The target is a bacterial 5-formyltetrahydrofolate cyclo-ligase.

Target sequence: MDKKGLRRNIIKKMKSYDKEQKYLADEWLAKKLYQSEAYRKANTIGFVLSMPHEVNTYPIITHSLNNNKKIFVPETNYQQQDMTFKQLLSIEDIEKDSKGIYHSISPVGTTNKMDLVVVPGVAFDKLGYRIGYGGGYYDRFLSQHKCNTVSLLYDFQLAQFNIEPHDQPVEQLIIYHNKVVEE

Starting minibinder sequence: MTFEEALKKKSEENGVEISEFPPNALALFEKMYNGTMTESEYEELAEAAAKGEISPAVLEVMVDVLDEKGDDINAHIIEVLLSEAEAKAAQ

Modelled complex:
Amino acid sequence: MDKKGLRRNIIKKMKSYDKEQKYLADEWLAKKLYQSEAYRKANTIGFVLSMPHEVNTYPIITHSLNNNKKIFVPETNYQQQDMTFKQLLSIEDIEKDSKGIYHSISPVGTTNKMDLVVVPGVAFDKLGYRIGYGGGYYDRFLSQHKCNTVSLLYDFQLAQFNIEPHDQPVEQLIIYHNKVVEE
Amino acid sequence: MTFEEALKKKSEENGVEISEFPPNALALFEKMYNGTMTESEYEELAEAAAKGEISPAVLEVMVDVLDEKGDDINAHIIEVLLSEAEAKAAQ
């Protein structure tokens, strides 16, 4: 199966994931993140603003703001196909841009220097390589900026796929292993 | 590959008839595919999707069209619109 077929299949699994099970998985993943050394040591953390089918980052962002972390979320430059991170002072400072993508409107600056980035993806291999949305932004960002990296994922997001020369792996994977609940 | 060819291919693969595409959305999708969208046209598309004027099935075809073209930025934009539409419909 090629990378595009694999991405499509995994997205469909994420969208069909039972809502109650997803809630439990997202809570477990958040707890494991908070317990990790990378998170505990980090003062500045980058998160995505998750889509509904993704691992829910909104409770994690709220928790992190309440625990003295400085939080940054992506700011995309569409014309330059570039990404930076902009500080988010409050969950209420999130609005849609003209393309319908959520971003920070906090009246503070941007940075590309963070202690930890929680890197999104659709598929992951065991070495931390990813197939993601907007495929080149995180690989390019990580090649240009040194920071600790972690990804949060459901077990069905694990896959095997070919690595491209410019791909950048994340350093740590936190994986929720779904137990089948027959009802 | 032209937009028309890519659209026909992905519409058939998804079981979506071209007649299911609203004419204004189809025009915007063609501009998106060809890289000629303006800022206001992106806003128009997002608003139409938010109002439910573009079905999730149609949006899914466009994700596939843009993904096959390798237009990851626009594919992501449409995926966000699709995901929000699907989440709203499930309420």
């Amino acid at each position: 199966m090629d990378k595009k077929g694999l991405r499509r299949n995994i997205i469909k699994k994420m969208k069909s994931y039972d809502k109650e099970q997803k809630y439990l998985a997202d809570e477990w993943l958040a707890k494991k993140l908070y317990q990790s050394e990378a998170y505990r040591k980090a003062n500045t953390i980058g998160f995505v603003l998750s889509m509904p089918h993704e691992v829910n980052t909104y409770p994690i962002i709220t928790h992190s703001l309440n625990n003295n972390k400085k939080i940054f979320v992506p700011e995309t430059n569409y014309q330059q196909q570039d990404m930076t991170f902009k500080q988010l002072l409050s969950i209420e400072d999130i609005e849609k841009d003209s393309k319908g993508i959520y971003h920070s409107i906090s009246p503070v600056g941007t940075t590309n220097k963070m202690d930890l980035v929680v890197v999104p993806g659709v598929a992951f291999d065991k070495l931390g390589y990813r197939i993601g949305y907007g495929g080149g932004y995180y690989d390019r960002f990580l090649s240009q900026h040194k920071c600790n990296t972690v990804s949060l994922l459901y077990d069905f997001q694990l896959a095997q796929f070919n690595i491209e020369p410019h791909d950048q792996p994340v350093e740590q994977l936190i994986i929720y292993h779904n137990k089948v609940v027959e009802e | 590959m032209t937009f028309e060819e890519a659209l026909k291919k992905k519409s058939e693969e998804n079981g979506v008839e071209i007649s299911e595409f609203p004419p204004n959305a189809l025009a915007l999708f063609e501009k998106m595919y060809n890289g000629t969208m303006t800022e206001s046209e992106y806003e128009e598309l997002a608003e139409a999707a938010a109002k439910g004027e573009i079905s999730p099935a149609v949006l899914e075809v466009m994700v596939d069209v843009l993904d096959e073209k390798g237009d990851d930025i626009n594919a992501h934009i449409i995926e966000v619109l699709l995901s929000e539409a699907e989440a709203k419909a499930a309420q």

Every structure and binding outcome here comes from computational prediction, and none is measured.

## Variant 1

Q: What happens when the binder changes glutamate 79 to glutamine and glutamate 86 to alanine?

A: The variant is predicted to bind worse than the starting design, which remains the parent sequence. Both glutamates, on binder helix 5, form salt bridges with target Lys15. Gln79 keeps a hydrogen bond to it, Ala86 has no steady contact, and binder Asp67 loses its salt bridge to target Arg7. Removing both negative charges beside Lys15 is a likely cost.

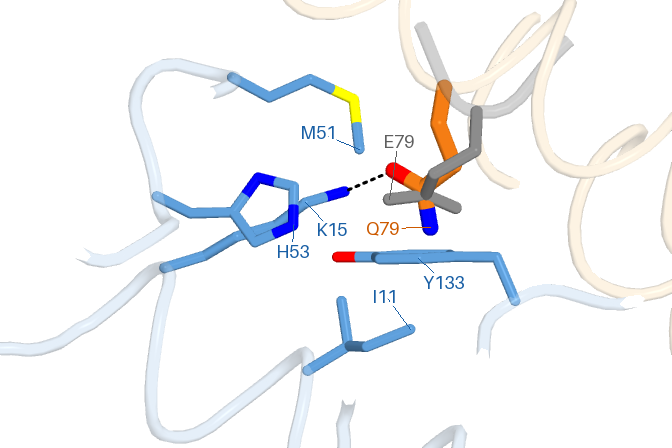
Glutamate 79 to glutamine, with the old side chain gray, the new one orange, and target Ile11, Lys15, Met51, His53 and Tyr133 blue. Here and below, any dashes link polar atoms that lie close in one sampled model; the discussion ignores those that don't recur across predictions.

## Variant 2

Q: What about lysine 69 to serine with glutamate 86 to methionine?

A: This is expected to be a weaker binder than the parent sequence. Binder position 69, on helix 4, has no lasting target contact in either form. Met86 still rests against target Lys15 but cannot form the salt bridge, which suggests that packing does not replace charge here.

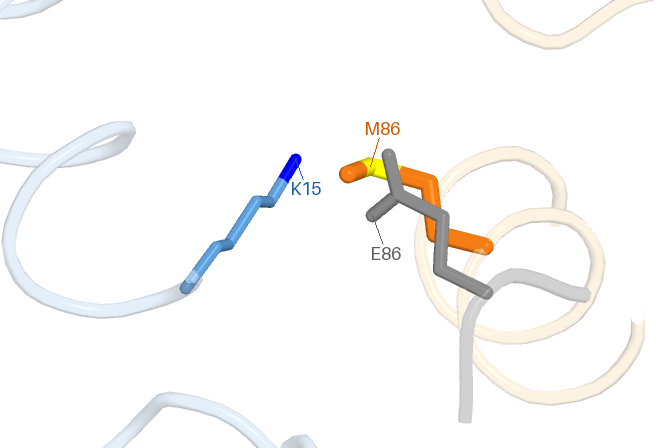
Glutamate 86 to methionine, beside target Lys15.

## Variant 3

Q: How does the binder fare with serine 11 to isoleucine and isoleucine 73 to glutamate?

A: Predicted binding is about the same, so the parent sequence stays. Position 11, on helix 1, makes no steady contact. On helix 5, Ile73 lies against target Tyr78, Gln81 and Tyr137, whereas Glu73 keeps Tyr78 and forms a salt bridge with target Lys99. The new charge pair may offset the lost packing.

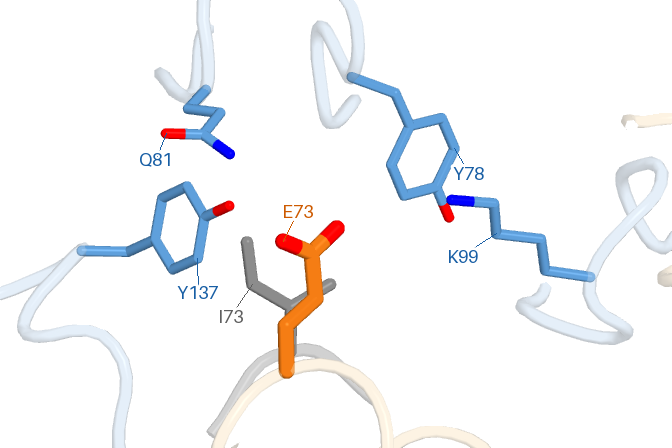
Isoleucine 73 to glutamate, among target Tyr78, Gln81, Lys99 and Tyr137.

## Variant 4

Q: What comes of tyrosine 42 to glutamate and aspartate 64 to methionine?

A: The result is a better predicted binder and becomes the parent sequence. On binder helix 3, Tyr42 only leans on target Lys99. Glu42 keeps that contact and adds a salt bridge to it, plus a hydrogen bond to target Ser98. On helix 4, Met64 gives up the aspartate's salt bridge with target Arg8 and finds no steady partner. The acid suits its lysine neighbour, but either change could account for the gain.

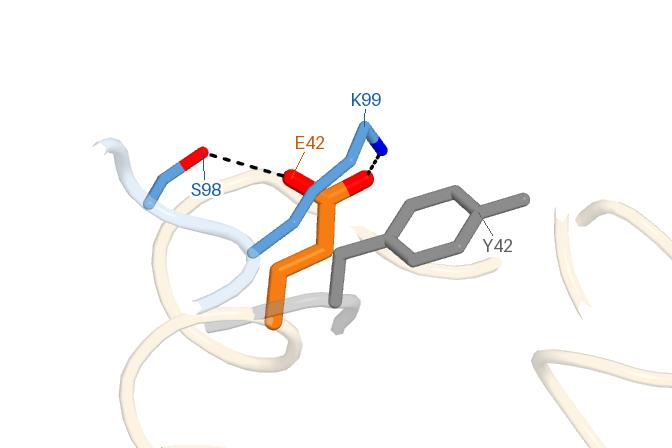
Tyrosine 42 to glutamate, next to target Ser98 and Lys99.

## Variant 5

Q: What does methionine 64 to glutamate do on its own?

A: The variant is predicted to bind worse, and Met64 stays. Binder Glu64 lies against target Arg8 without forming a salt bridge, where methionine has no steady contact. The contacts do not explain the decline.

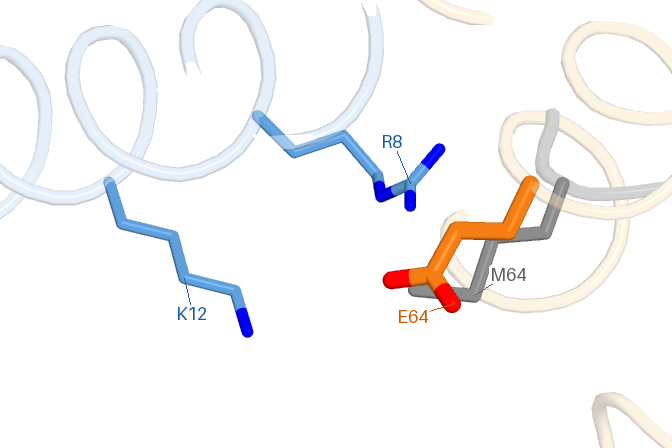
Methionine 64 to glutamate, with target Arg8 and Lys12.

## Variant 6

Q: What follows from aspartate 72 to asparagine and valine 80 to isoleucine?

A: A weaker binder is expected, and neither helix 5 change is kept. Asp72 touches target Gly134 and hydrogen bonds to the backbone of Gly135, while Asn72 moves that bond to Gly134. Ile80 meets target Met51 and Ile101 just as valine does. The lost charge, the shifted bond or the extra bulk could be responsible.

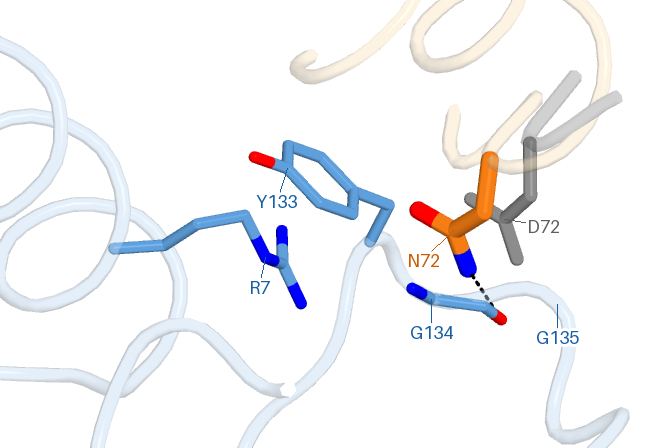
Aspartate 72 to asparagine, near target Arg7, Tyr133, Gly134 and Gly135.

## Variant 7

Q: How do isoleucine 73 to glutamate and histidine 76 to tryptophan do together?

A: This variant is predicted to bind better, and both changes enter the parent sequence. On helix 5, His76 touches only target Tyr133, while the larger Trp76 also reaches Ile101. Glu73 stays against target Tyr78, leaves Gln81 and hydrogen bonds to Tyr137. Variant 3 also carries Glu73 and shows no gain, which hints that the broader ring helps, although it is not tested alone.

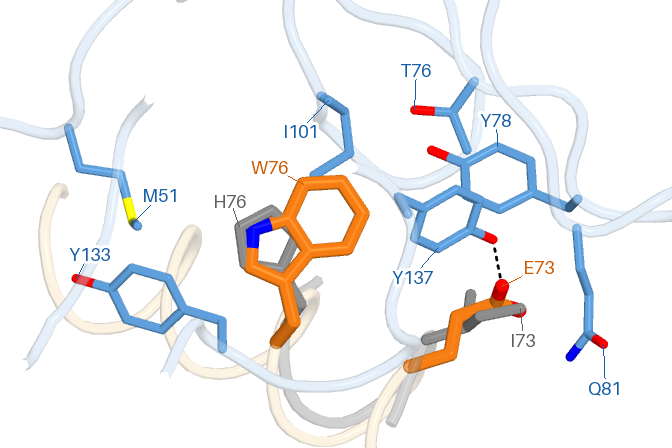
Histidine 76 to tryptophan and isoleucine 73 to glutamate, with target residues including Tyr78, Ile101, Tyr133 and Tyr137.

## Variant 8

Q: What is the effect of glutamate 73 to glycine with glutamate 79 to aspartate?

A: It is a far poorer predicted binder and is dropped. Gly73 has no side chain to reach target Tyr78 or Tyr137, and glycine tends to destabilize helices. The shorter Asp79 keeps the salt bridge to target Lys15 but loses packing against Ile11 and Tyr133. Binder Ser83 and Glu86 also lose packing. Side-chain reach appears to matter along this helix.

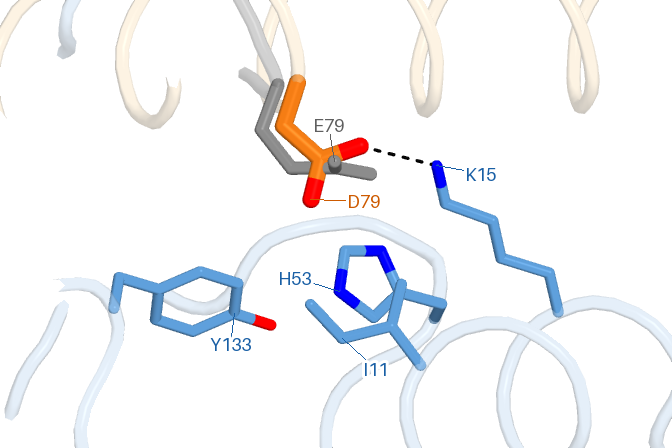
Glutamate 79 to aspartate, with target Ile11, Lys15, His53 and Tyr133.

## Variant 9

Q: And glutamate 42 to lysine with glycine 52 to serine?

A: Binding is predicted to be much worse, so the parent sequence stands. Lys42 loses the bonds to target Ser98 and Lys99 and puts a positive charge beside that lysine, making repulsion a plausible cause. Binder position 52 has no steady target contact either way, though replacing a loop glycine could strain the fold.

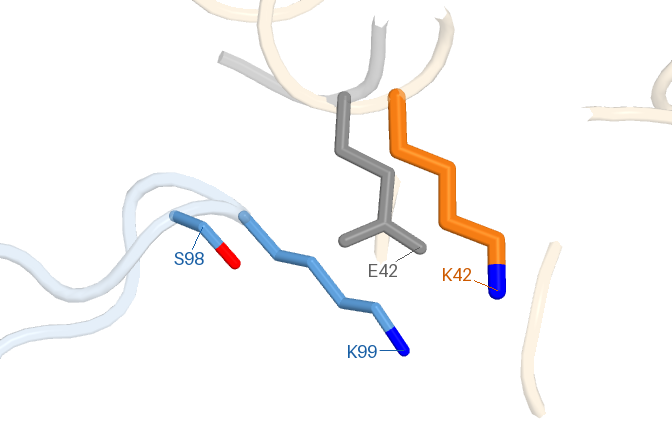
Glutamate 42 to lysine, beside target Ser98 and Lys99.

## Variant 10

Q: Where do glutamate 42 to tyrosine and tryptophan 76 to tyrosine lead?

A: The variant is expected to bind about as well as the parent sequence, which is retained. Tyr76 covers target Ile101 and Tyr133 as tryptophan does. Tyr42 still touches target Lys99 but loses the salt bridge and the hydrogen bond to Ser98. Perhaps in compensation, binder Glu39 bonds to target Ser98 and binder Met64 settles against target Arg8.

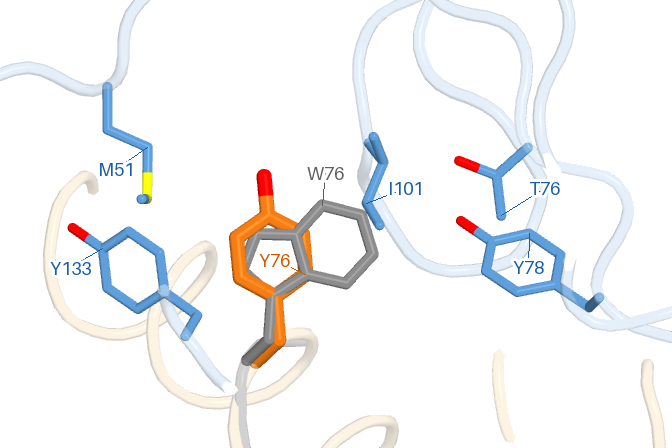
Tryptophan 76 to tyrosine, among target Met51, Thr76, Tyr78, Ile101 and Tyr133.

## Variant 11

Q: What happens with alanine 46 to glutamate and glutamate 73 to tyrosine?

A: A much weaker binder is expected, and both changes are discarded. In the parent sequence, Ala46 on helix 3 just grazes target Ser98, Lys99 and Gly100, while Glu73 hydrogen bonds to target Tyr137. The variant cannot be placed reliably on the target, so its contacts are unknown. Crowding by either larger side chain is one possibility.

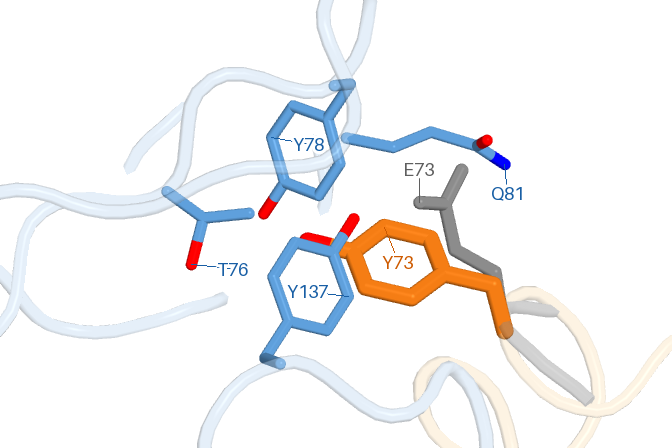
Glutamate 73 to tyrosine, overlaid on the parent sequence's pose, with target Thr76, Tyr78, Gln81 and Tyr137.

## Variant 12

Q: How about glutamate 39 to tyrosine with aspartate 67 to threonine?

A: This variant is predicted to bind far worse and is set aside. In the parent sequence, Glu39 on helix 3 touches target Ser98. Asp67 on helix 4 has a backbone hydrogen bond with target Lys4 and salt bridges with Arg7 and Arg8. Threonine lacks the charge to match that basic patch, but with no dependable model of the new complex, the cause is uncertain.

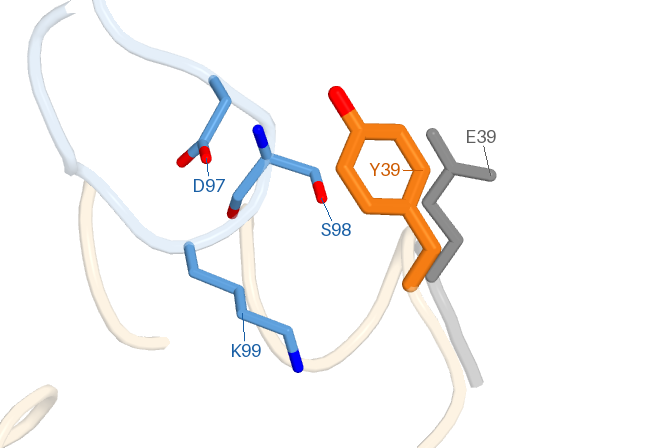
Glutamate 39 to tyrosine, laid onto the parent sequence's pose, near target Asp97, Ser98 and Lys99.

## Variant 13

Q: What does tryptophan 76 to tyrosine do alone?

A: Predicted binding is essentially unchanged, and Trp76 stays. Binder Tyr76 holds on to target Tyr133 and touches Met51 in place of Ile101. Either large aromatic ring seems to suit this hydrophobic surface. Read with variant 10, this also suggests that glutamate and tyrosine serve comparably at binder position 42.

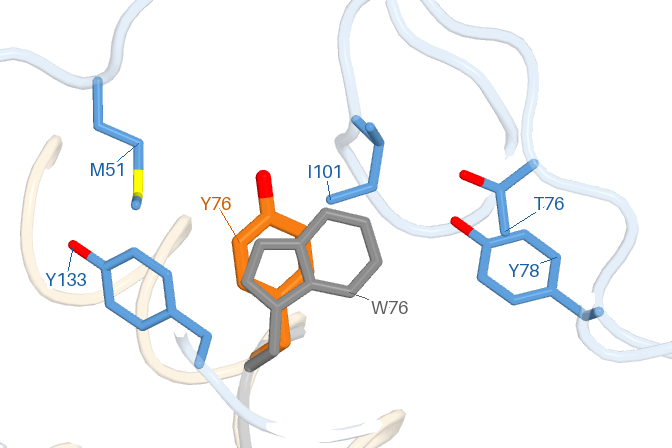
Tryptophan 76 to tyrosine, with target Met51, Thr76, Tyr78, Ile101 and Tyr133.

## Variant 14

Q: What results from isoleucine 77 to phenylalanine and serine 83 to valine?

A: These helix 5 changes give a much poorer predicted binder and are not kept. Ser83 touches target Met51 and hydrogen bonds to His53, whereas Val83, with no hydroxyl, touches Pro52 instead. Phe77 meets target Lys99 as isoleucine does, but binder Glu39 and Glu42 lose contacts with that loop. Both the missing bond and a ring disturbing its neighbours may contribute.

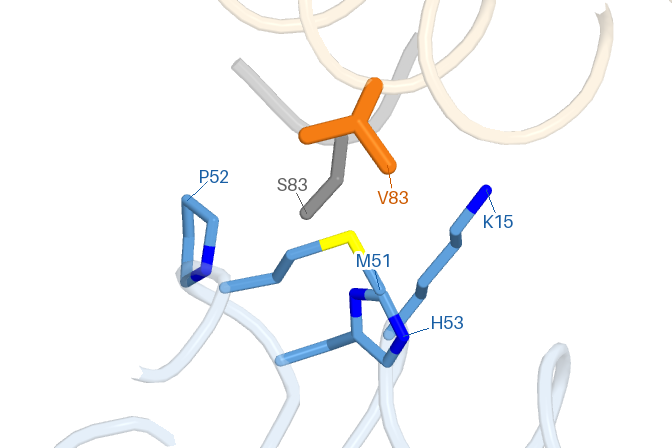
Serine 83 to valine, with target Lys15, Met51, Pro52 and His53.

## Variant 15

Q: How does the binder respond to alanine 46 to tyrosine and glutamate 84 to isoleucine?

A: It is expected to be a far weaker binder, leaving the parent sequence in place. No trustworthy bound arrangement emerges. Glu84 on helix 5 rests on target Pro52 and pairs with Lys96, a salt bridge that isoleucine cannot make. As in variant 11, a larger residue at binder position 46 may crowd the target loop, but neither variant isolates that change.

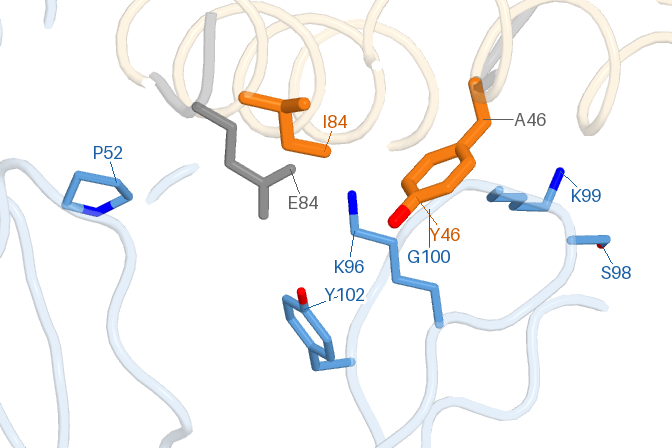
Glutamate 84 to isoleucine and alanine 46 to tyrosine, overlaid on the parent sequence's pose, with target Pro52, Lys96, Ser98, Lys99, Gly100 and Tyr102.

## Variant 16

Q: What is the effect of leucine 81 to lysine?

A: The variant is expected to be a stronger binder and becomes the parent sequence. Leu81 on helix 5 only brushes target Lys99, while Lys81 hydrogen bonds to its backbone. A long side chain ending in a donor can reach a backbone carbonyl, which probably underlies the gain. Binder Ser83 also adds a bond to the backbone of target His53. The gain comes even though binder Glu42 loses its bond to target Ser98 and binder Asp67 loses its salt bridges to target Arg7 and Arg8.

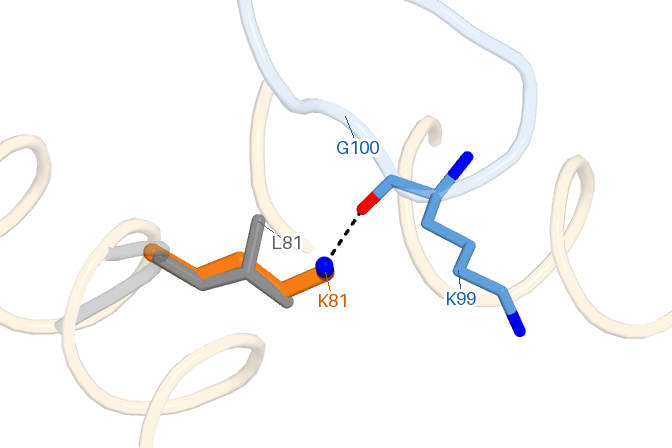
Leucine 81 to lysine, beside target Lys99 and Gly100.

## Variant 17

Q: What about glutamate 43 to glycine with glutamate 79 to histidine?

A: This is a far poorer predicted binder, and neither change carries forward. Glu43 on helix 3 lies against target Ser98, their backbones joined by a hydrogen bond, while Gly43 hardly reaches it. His79 touches target Ile11, Lys15 and Tyr133, but a hydrogen bond replaces the salt bridge to Lys15. The added packing apparently cannot offset the lost charge and looser hold on the loop.

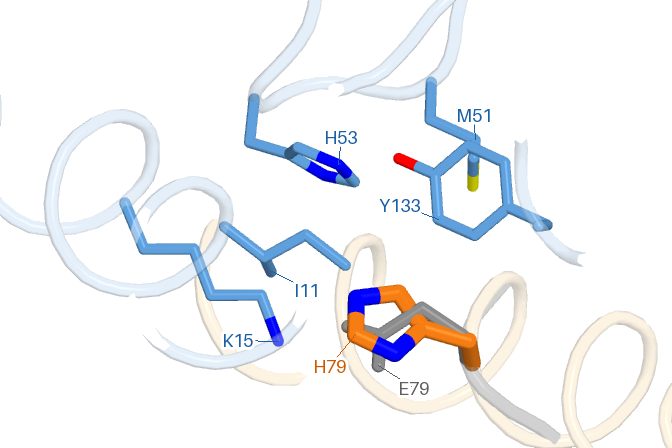
Glutamate 79 to histidine, among target Ile11, Lys15, Met51, His53 and Tyr133.

## Variant 18

Q: What comes of glutamate 43 to leucine and leucine 82 to tryptophan?

A: The variant is predicted to bind much worse and is not adopted. In the parent sequence, Glu43 holds target Ser98, and Leu82 on helix 5 only skims target Lys15. Added hydrophobic bulk may fit poorly at these polar sites, but the variant's placement is too uncertain for contacts to explain the result.

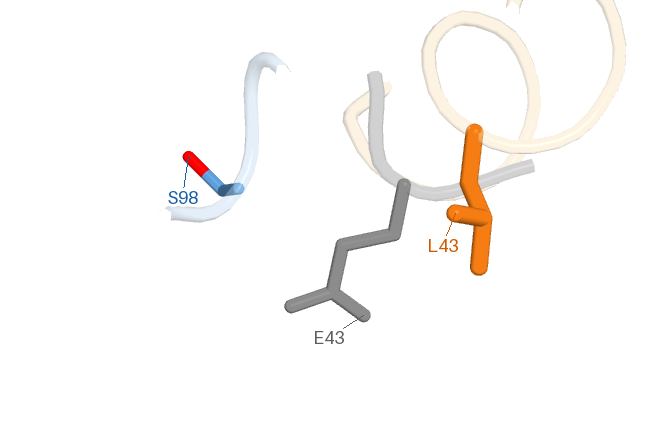
Glutamate 43 to leucine, next to target Ser98.

## The resulting design

The best design is variant 16, which is predicted to bind far better than the start and has a confidently modelled interface. It carries tyrosine 42 to glutamate, aspartate 64 to methionine, isoleucine 73 to glutamate, histidine 76 to tryptophan and leucine 81 to lysine.

Final sequence: MTFEEALKKKSEENGVEISEFPPNALALFEKMYNGTMTESEEEELAEAAAKGEISPAVLEVMVMVLDEKGDDENAWIIEVKLSEAEAKAAQ

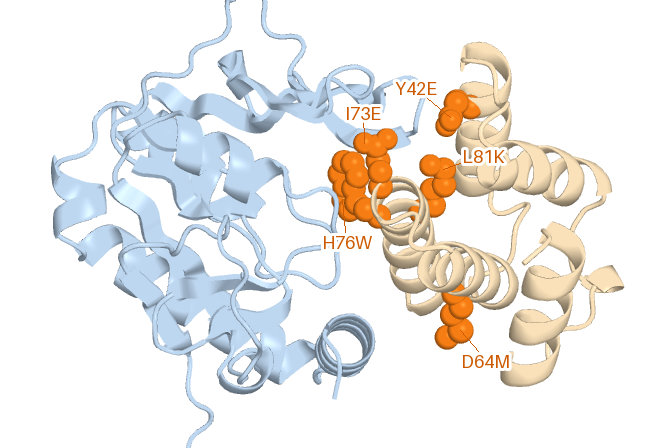
The whole final complex, with the target pale blue, the binder pale orange and side chains that differ from the start as orange spheres.

Q: What do the predictions favor in a binder for this target?

A: They favor an interface carried mainly by binder helix 5. At its center, tryptophan or tyrosine at 76 and valine at 80 cover target Met51, Ile101 and Tyr133. Around them, glutamates at 79 and 86 pair with target Lys15, and one at 84 pairs with target Lys96. Binder Glu73, Lys81 and Ser83 hydrogen bond to target Tyr137, the Lys99 backbone and His53 respectively, with Lys81 supported by a single change. Binder Asp72 sits against target Gly134.

On helix 3, the predictions favor Glu39, Glu43 and glutamate or tyrosine at 42 against target Ser98 and Lys99, with a small alanine at 46. On helix 4, they favor Asp67 by target Lys4, and methionine over glutamate at 64.

The warnings come mostly from paired changes and are less certain. The predictions disfavor removing the acids that face target Lys15 and Lys96. In the binder, they also disfavor a positive charge at 42, a shorter side chain at 79, glycine at 43 or 73, loss of the hydroxyl at 83, and extra bulk at 46, 77 or 82.